Nanobody design against a Treponema DUF3791 domain-containing protein

The target, a DUF3791 domain-containing protein from Treponema: MNESMQITFMQLRIIRMFAQKMNNSISQAASLLYENGALNFIRQCFDSLHLEGDEGVYEDVERFLNAKGVTVNA

The starting nanobody, numbered sequentially along its chain: QVQLQESGGGLVQAGGSLRLSCAGSGRTDDLFQMAWFRQAPGKEREFVSSIKVASGSAVYRDSVKGRFTIARDNAANAVYLQMNSLKPEDTAVYYCAAHSYSSPYFYWGQGTQVTVSS

A model of the two together, with the target as the first chain:
Amino acid sequence: MNESMQITFMQLRIIRMFAQKMNNSISQAASLLYENGALNFIRQCFDSLHLEGDEGVYEDVERFLNAKGVTVNA
Amino acid sequence: QVQLQESGGGLVQAGGSLRLSCAGSGRTDDLFQMAWFRQAPGKEREFVSSIKVASGSAVYRDSVKGRFTIARDNAANAVYLQMNSLKPEDTAVYYCAAHSYSSPYFYWGQGTQVTVSS
């Protein structure tokens, strides 16, 4: 399995989860995560993140965004 | 900004145990996780285990699950890897690593050699 594809699929699943939770479009959620470094965070931490469930990864990304001062509202 | 120093490596017989320690210093107030990686000769560095700083939640690669335990001492800003039921396949240089929320990359220690003889 190509690790780059696995990372991309995780990024896409997390984007979808954020769009749903924020009641935003996929495009808006993707822009938010990209602009604040969350997609790179997923790539850099993939070794540990892929051993979690998607809900755990979502919570980690949410924590990452909060640490950068980005508030994620429902 | 973060300095990491591993210790506790050595030679041990198969089936034995070893405890690795990693002391962190410098700016450690925004760490996301601390982790152990390992690299055997001629192989790529591979993830072993990590522990989240905030929650204490840990994950392990499948091949060490049930044999290795990662733990963190918040007061000492240290992470430990208890390795039980060691196998020759566990022979490698073990690296402590840390990832902060503010950095795009891991901070790495210098590594400690673990050799498991049959």

All structures and effects described here are computed predictions, not experimental measurements.

1. Q: What happens when the binder's phenylalanine 32 changes to arginine in CDR1 and tyrosine 101 to leucine in CDR3? A: The pair is predicted to destabilize the complex greatly. Phe32 packs against target Phe41, Cys45 and Asp60, and Tyr101 against target Phe64 and Ala67. The variant lacks both rings and cannot be placed reliably, but neither change can be singled out.

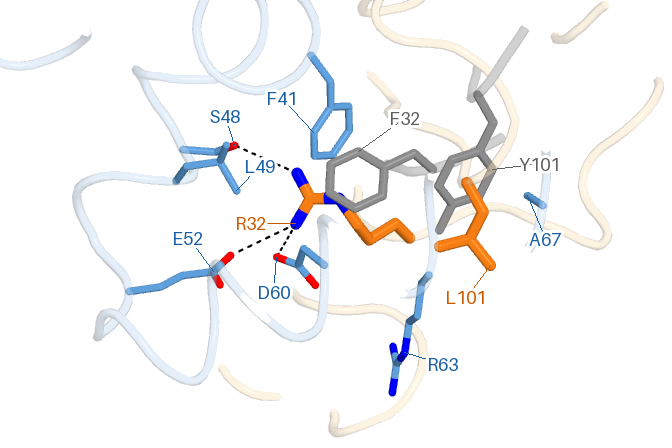
Phenylalanine 32 to arginine and tyrosine 101 to leucine near target Phe41, Asp60 and Ala67, with old side chains gray, new ones orange and target residues blue. Dashes in these pictures mark polar contacts in a single prediction; only those that persist from model to model count as bonds in the text.

2. Q: What about serine 50 to histidine in CDR2, with tyrosine 101 to arginine? A: A large predicted destabilization follows, leaving the binding geometry uncertain. Ser50 only grazes target Ser48, while arginine at 101 could bring a positive charge near target Arg63. Either change might be responsible.

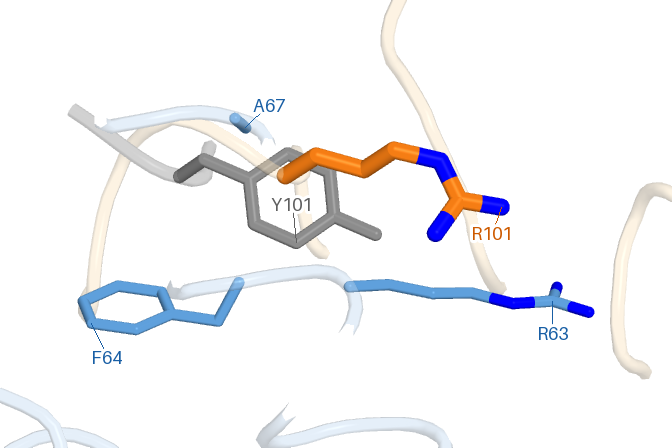
Tyrosine 101 to arginine, with target Arg63, Phe64 and Ala67.

3. Q: How does phenylalanine 32 to methionine fare? A: It is predicted to destabilize the complex severely, and no dependable arrangement emerges. Methionine is hydrophobic but flexible, so the patch at target Phe41 and Cys45 probably favors a rigid, flat ring.

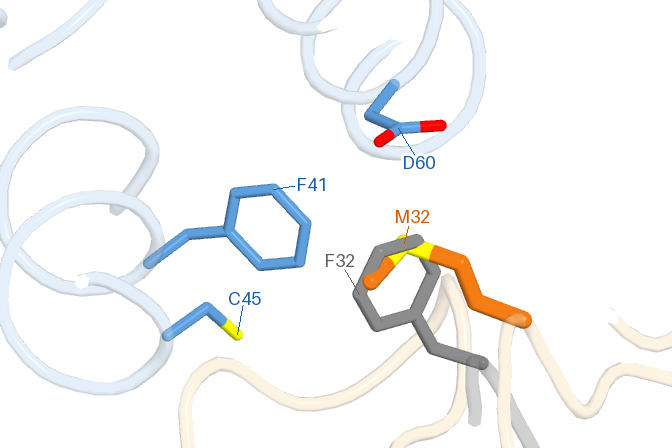
Phenylalanine 32 to methionine, with target Phe41, Cys45 and Asp60.

4. Q: What follows from glutamine 33 to histidine in CDR1, with phenylalanine 106 to leucine in CDR3? A: Together they are predicted to destabilize the complex. Gln33 hydrogen-bonds to target Ser48, and Phe106 brushes target Gln44. Histidine may not reproduce that bond, but the variant's placement is unresolved and the two effects are inseparable.

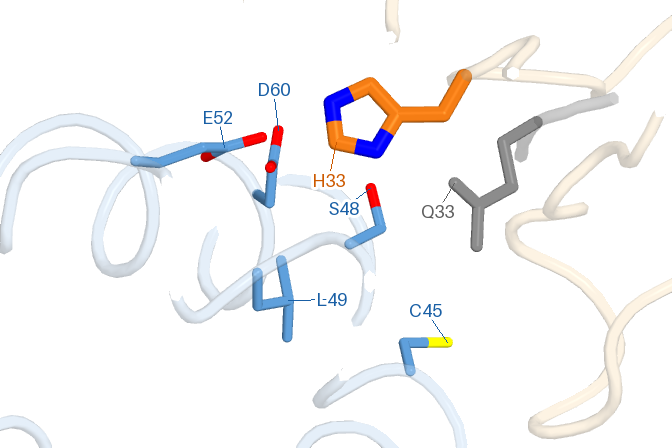
Glutamine 33 to histidine, with target Cys45, Ser48 and Leu49.

5. Q: What does serine 50 to threonine do? A: The model predicts strong destabilization and finds no trustworthy binding position. Serine's faint contact with target Ser48 does not explain so large an effect, though there may be no room for anything bulkier.

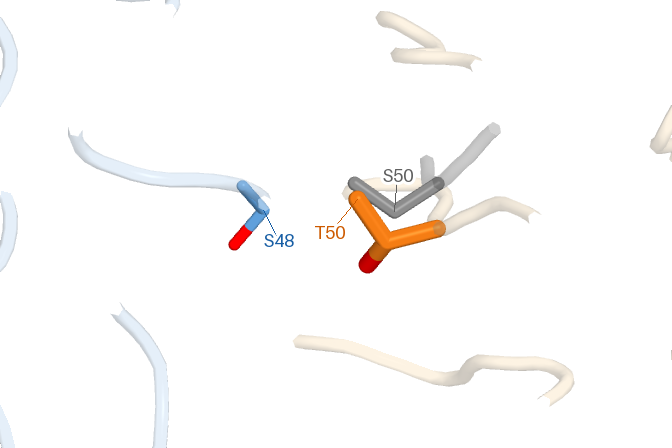
Serine 50 to threonine, with target Ser48.

6. Q: And phenylalanine 106 to isoleucine? A: This is predicted to destabilize the complex, with no reliable fit. The light contact with target Gln44 explains little. The ring, which leucine also removes in round 4, may help support CDR3.

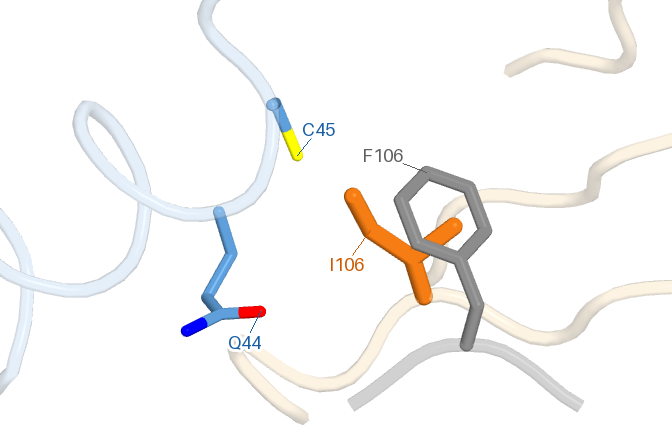
Phenylalanine 106 to isoleucine, with target Gln44 and Cys45.

7. Q: What is the effect of lysine 52 to tyrosine in CDR2? A: The complex is predicted to be much less stable, and its geometry becomes doubtful. The binder's Lys52 forms salt bridges with Glu52, in a target loop, and with target Asp60. Neutral tyrosine can supply neither.

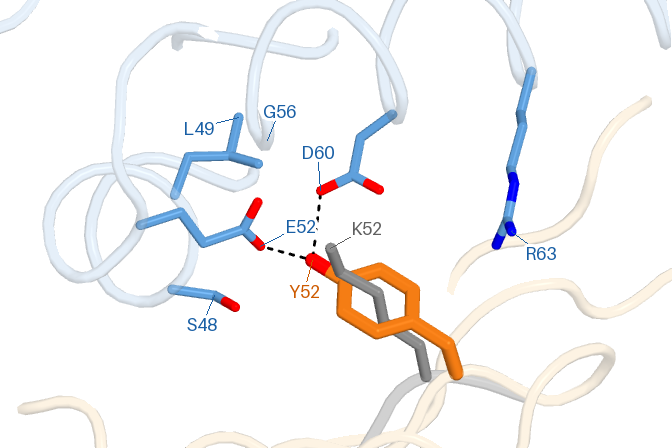
Lysine 52 to tyrosine, with target Glu52, Asp60 and Arg63.

8. Q: How does valine 59 to serine in CDR2 turn out? A: Destabilization is predicted, without a convincing placement. Val59 rests on target Ser48 and Leu51, and small, polar serine probably covers the leucine less well.

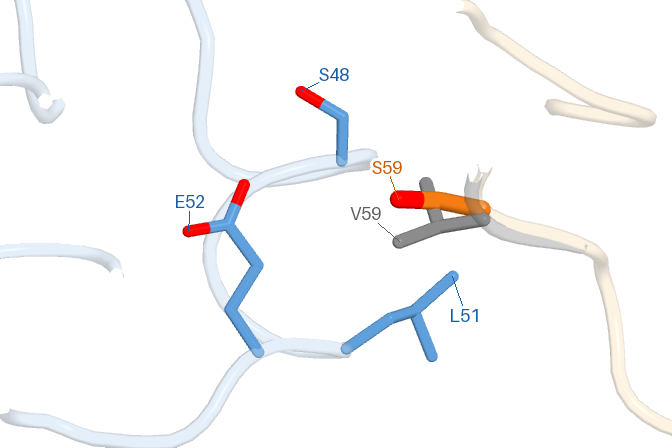
Valine 59 to serine, laid onto the earlier design's pose, with target Ser48, Leu51 and Glu52.

9. Q: What happens with tyrosine 101 to valine? A: It is predicted to destabilize the complex sharply. The new contacts are uncertain, but short, branched valine seems unlikely to span target Phe64 and Ala67 as a ring does.

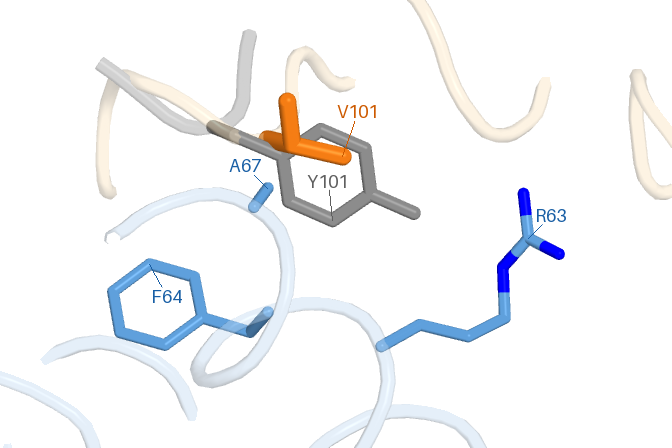
Tyrosine 101 to valine, with target Arg63, Phe64 and Ala67.

10. Q: What happens with tyrosine 101 to phenylalanine? A: It is predicted to stabilize the complex greatly, giving a new best design so far. The ring keeps target Phe64 and Ala67 and adds packing against target Phe41 and Arg63. Without the hydroxyl, it probably settles more easily into this largely nonpolar site.

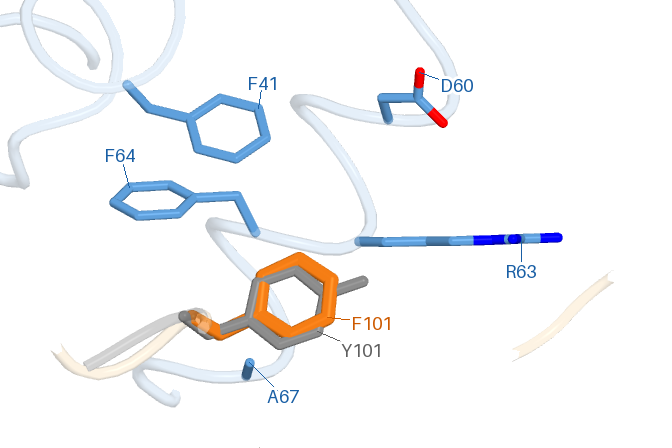
Tyrosine 101 to phenylalanine, with target Phe41, Arg63, Phe64 and Ala67.

11. Q: With Phe101 in place, what does lysine 52 to arginine do? A: A large destabilization is predicted, and the binder has no well-defined position. Arginine keeps the charge that pairs with target Glu52 and Asp60, so charge alone appears insufficient. Like tyrosine, it may be too bulky where slender lysine fits.

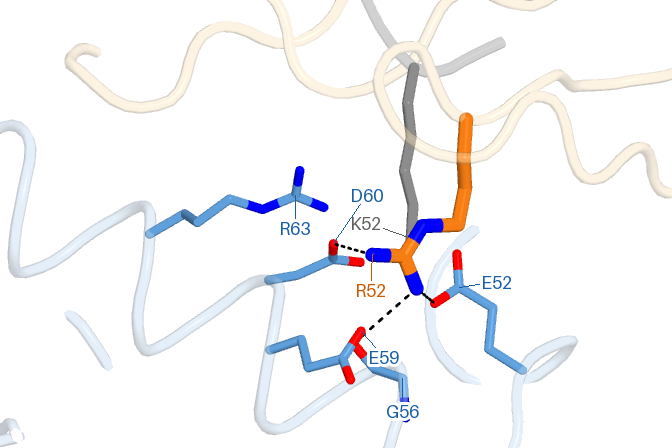
Lysine 52 to arginine, with target Glu52, Asp60 and Arg63.

12. Q: How does histidine 99 to valine in CDR3 fare? A: This change is predicted to destabilize the complex substantially. His99 packs against target Phe41 and Cys45, whereas valine reaches only Cys45. Losing the ring-to-ring contact is a likely cause.

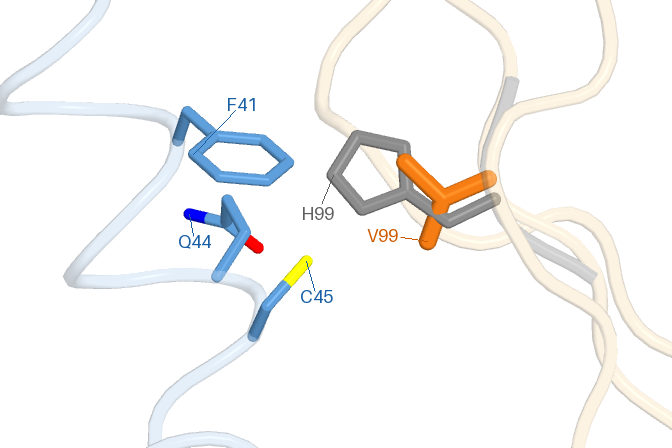
Histidine 99 to valine, with target Phe41, Gln44 and Cys45.

13. Q: What about valine 53 to proline with serine 55 to threonine, both in CDR2? A: The pair is predicted to stabilize the complex, and both join the best design so far. Neither position touches the target consistently, before or after, so contacts do not explain the gain. The loop may become stiffer, but neither change is tested alone.

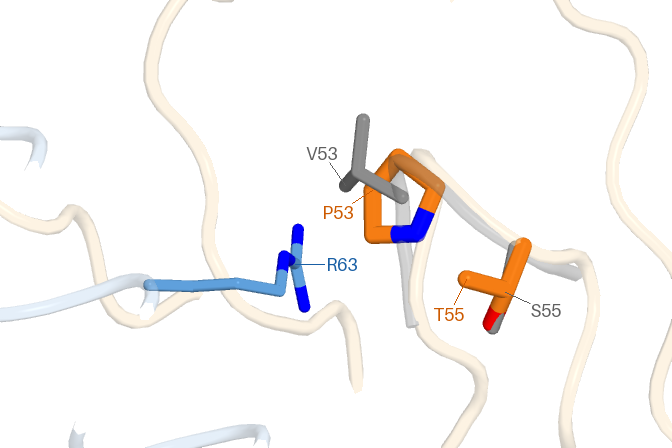
Valine 53 to proline and serine 55 to threonine, with target Arg63.

14. Q: What comes of alanine 54 to aspartate in the same loop? A: Predicted stability is essentially unchanged, so Ala54 stays. Alanine has no lasting target contact, while aspartate forms a salt bridge with target Arg63. The cost of shedding water from the charges may cancel the benefit.

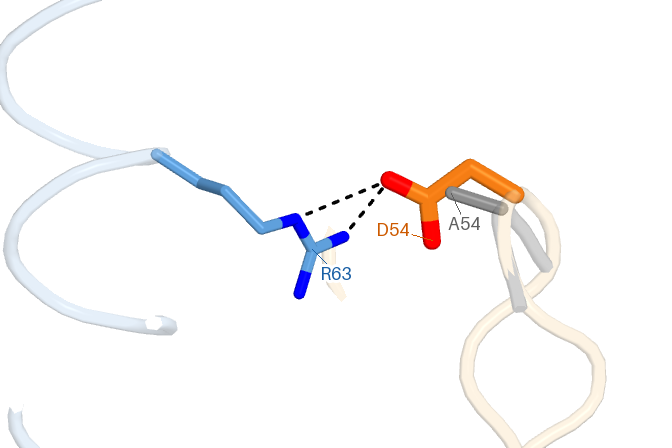
Alanine 54 to aspartate, with target Arg63.

15. Q: What does histidine 99 to tyrosine do? A: The model predicts that it stabilizes the complex, and Tyr99 enters the best design so far. The larger ring keeps target Phe41 and Cys45 and also reaches target Gln44. The binder's Phe101 gains a backbone hydrogen bond with target Lys68, suggesting that CDR3 as a whole sits more snugly.

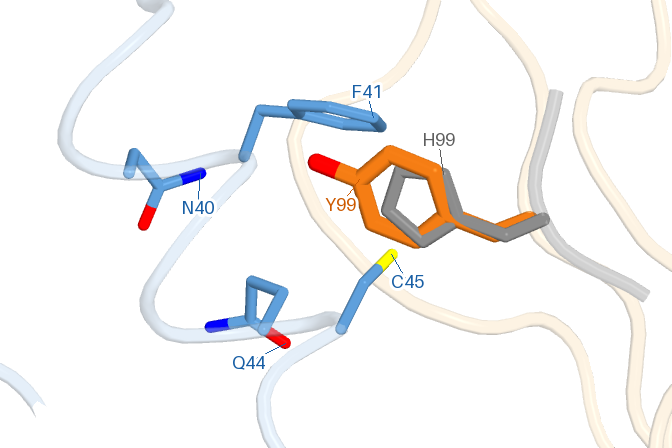
Histidine 99 to tyrosine, with target Phe41, Gln44 and Cys45.

16. Q: From there, what is the effect of tyrosine 99 to valine? A: It is predicted to destabilize the complex, so Tyr99 stays. Of tyrosine's three target partners, valine keeps only Cys45. The binder's Pro104 now packs on target Phe41 but loses its backbone hydrogen bond with target Asn40. Phe101 loses its bond with target Lys68, and Phe106 its packing on target Gln44. The ring at 99 thus seems to position the surrounding loop.

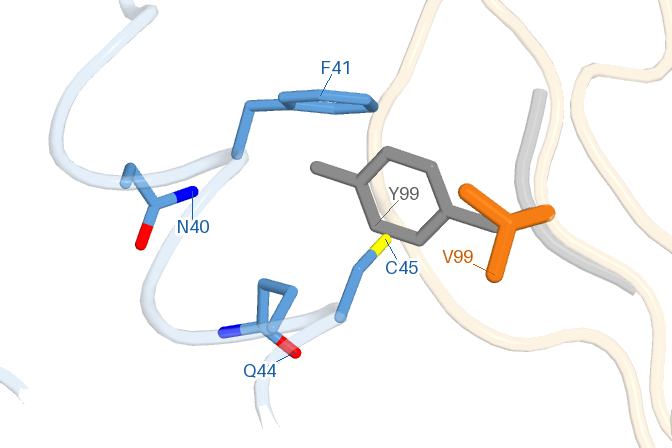
Tyrosine 99 to valine, with target Asn40, Phe41, Gln44 and Cys45.

The best design overall comes from round 15. It carries Pro53, Thr55, Tyr99 and Phe101, and is predicted to form a much more stable complex than the starting nanobody, with a confidently modelled interface.

Its sequence: QVQLQESGGGLVQAGGSLRLSCAGSGRTDDLFQMAWFRQAPGKEREFVSSIKPATGSAVYRDSVKGRFTIARDNAANAVYLQMNSLKPEDTAVYYCAAYSFSSPYFYWGQGTQVTVSS

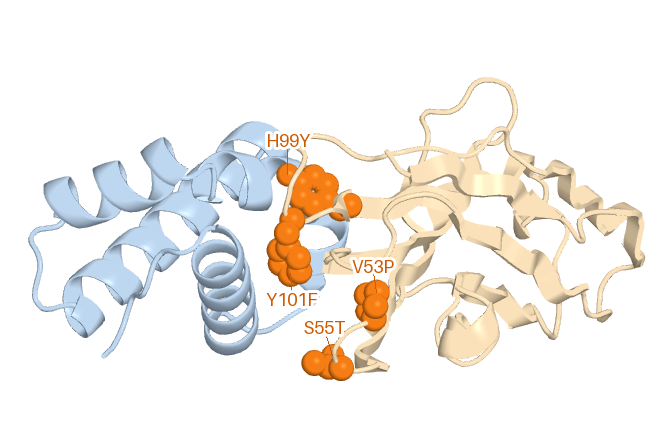
The final complex, with the target pale blue, the binder pale orange and side chains that differ from the start as orange spheres.

Against this mostly helical site, the predictions favor aromatic rings: binder Phe32 and Tyr99 on target Phe41 and Cys45, Phe101 on target Arg63, Phe64 and Ala67, and Phe106 on target Gln44 and Cys45. Position 99 does best with tyrosine and position 101 with phenylalanine. Backbone hydrogen bonds from CDR3 to target Asn40 and Lys68 accompany this packing.

The predictions also favor lysine at binder position 52, bridging target Glu52 and Asp60 despite the like charge of nearby Arg63, along with a small serine at 50 and nonpolar Val59 against target Leu51. Binder Gln33 hydrogen-bonds to target Ser48, and framework Phe47 packs on target Asp47, Ser48 and Leu51, though neither is tested alone. Pro53 and Thr55 are favored as a pair.

The changes to avoid, by these predictions, are nonaromatic replacements for the rings, bulkier residues at 50 or 52, and a small polar residue at 59. An extra salt bridge to target Arg63 brings no predicted gain.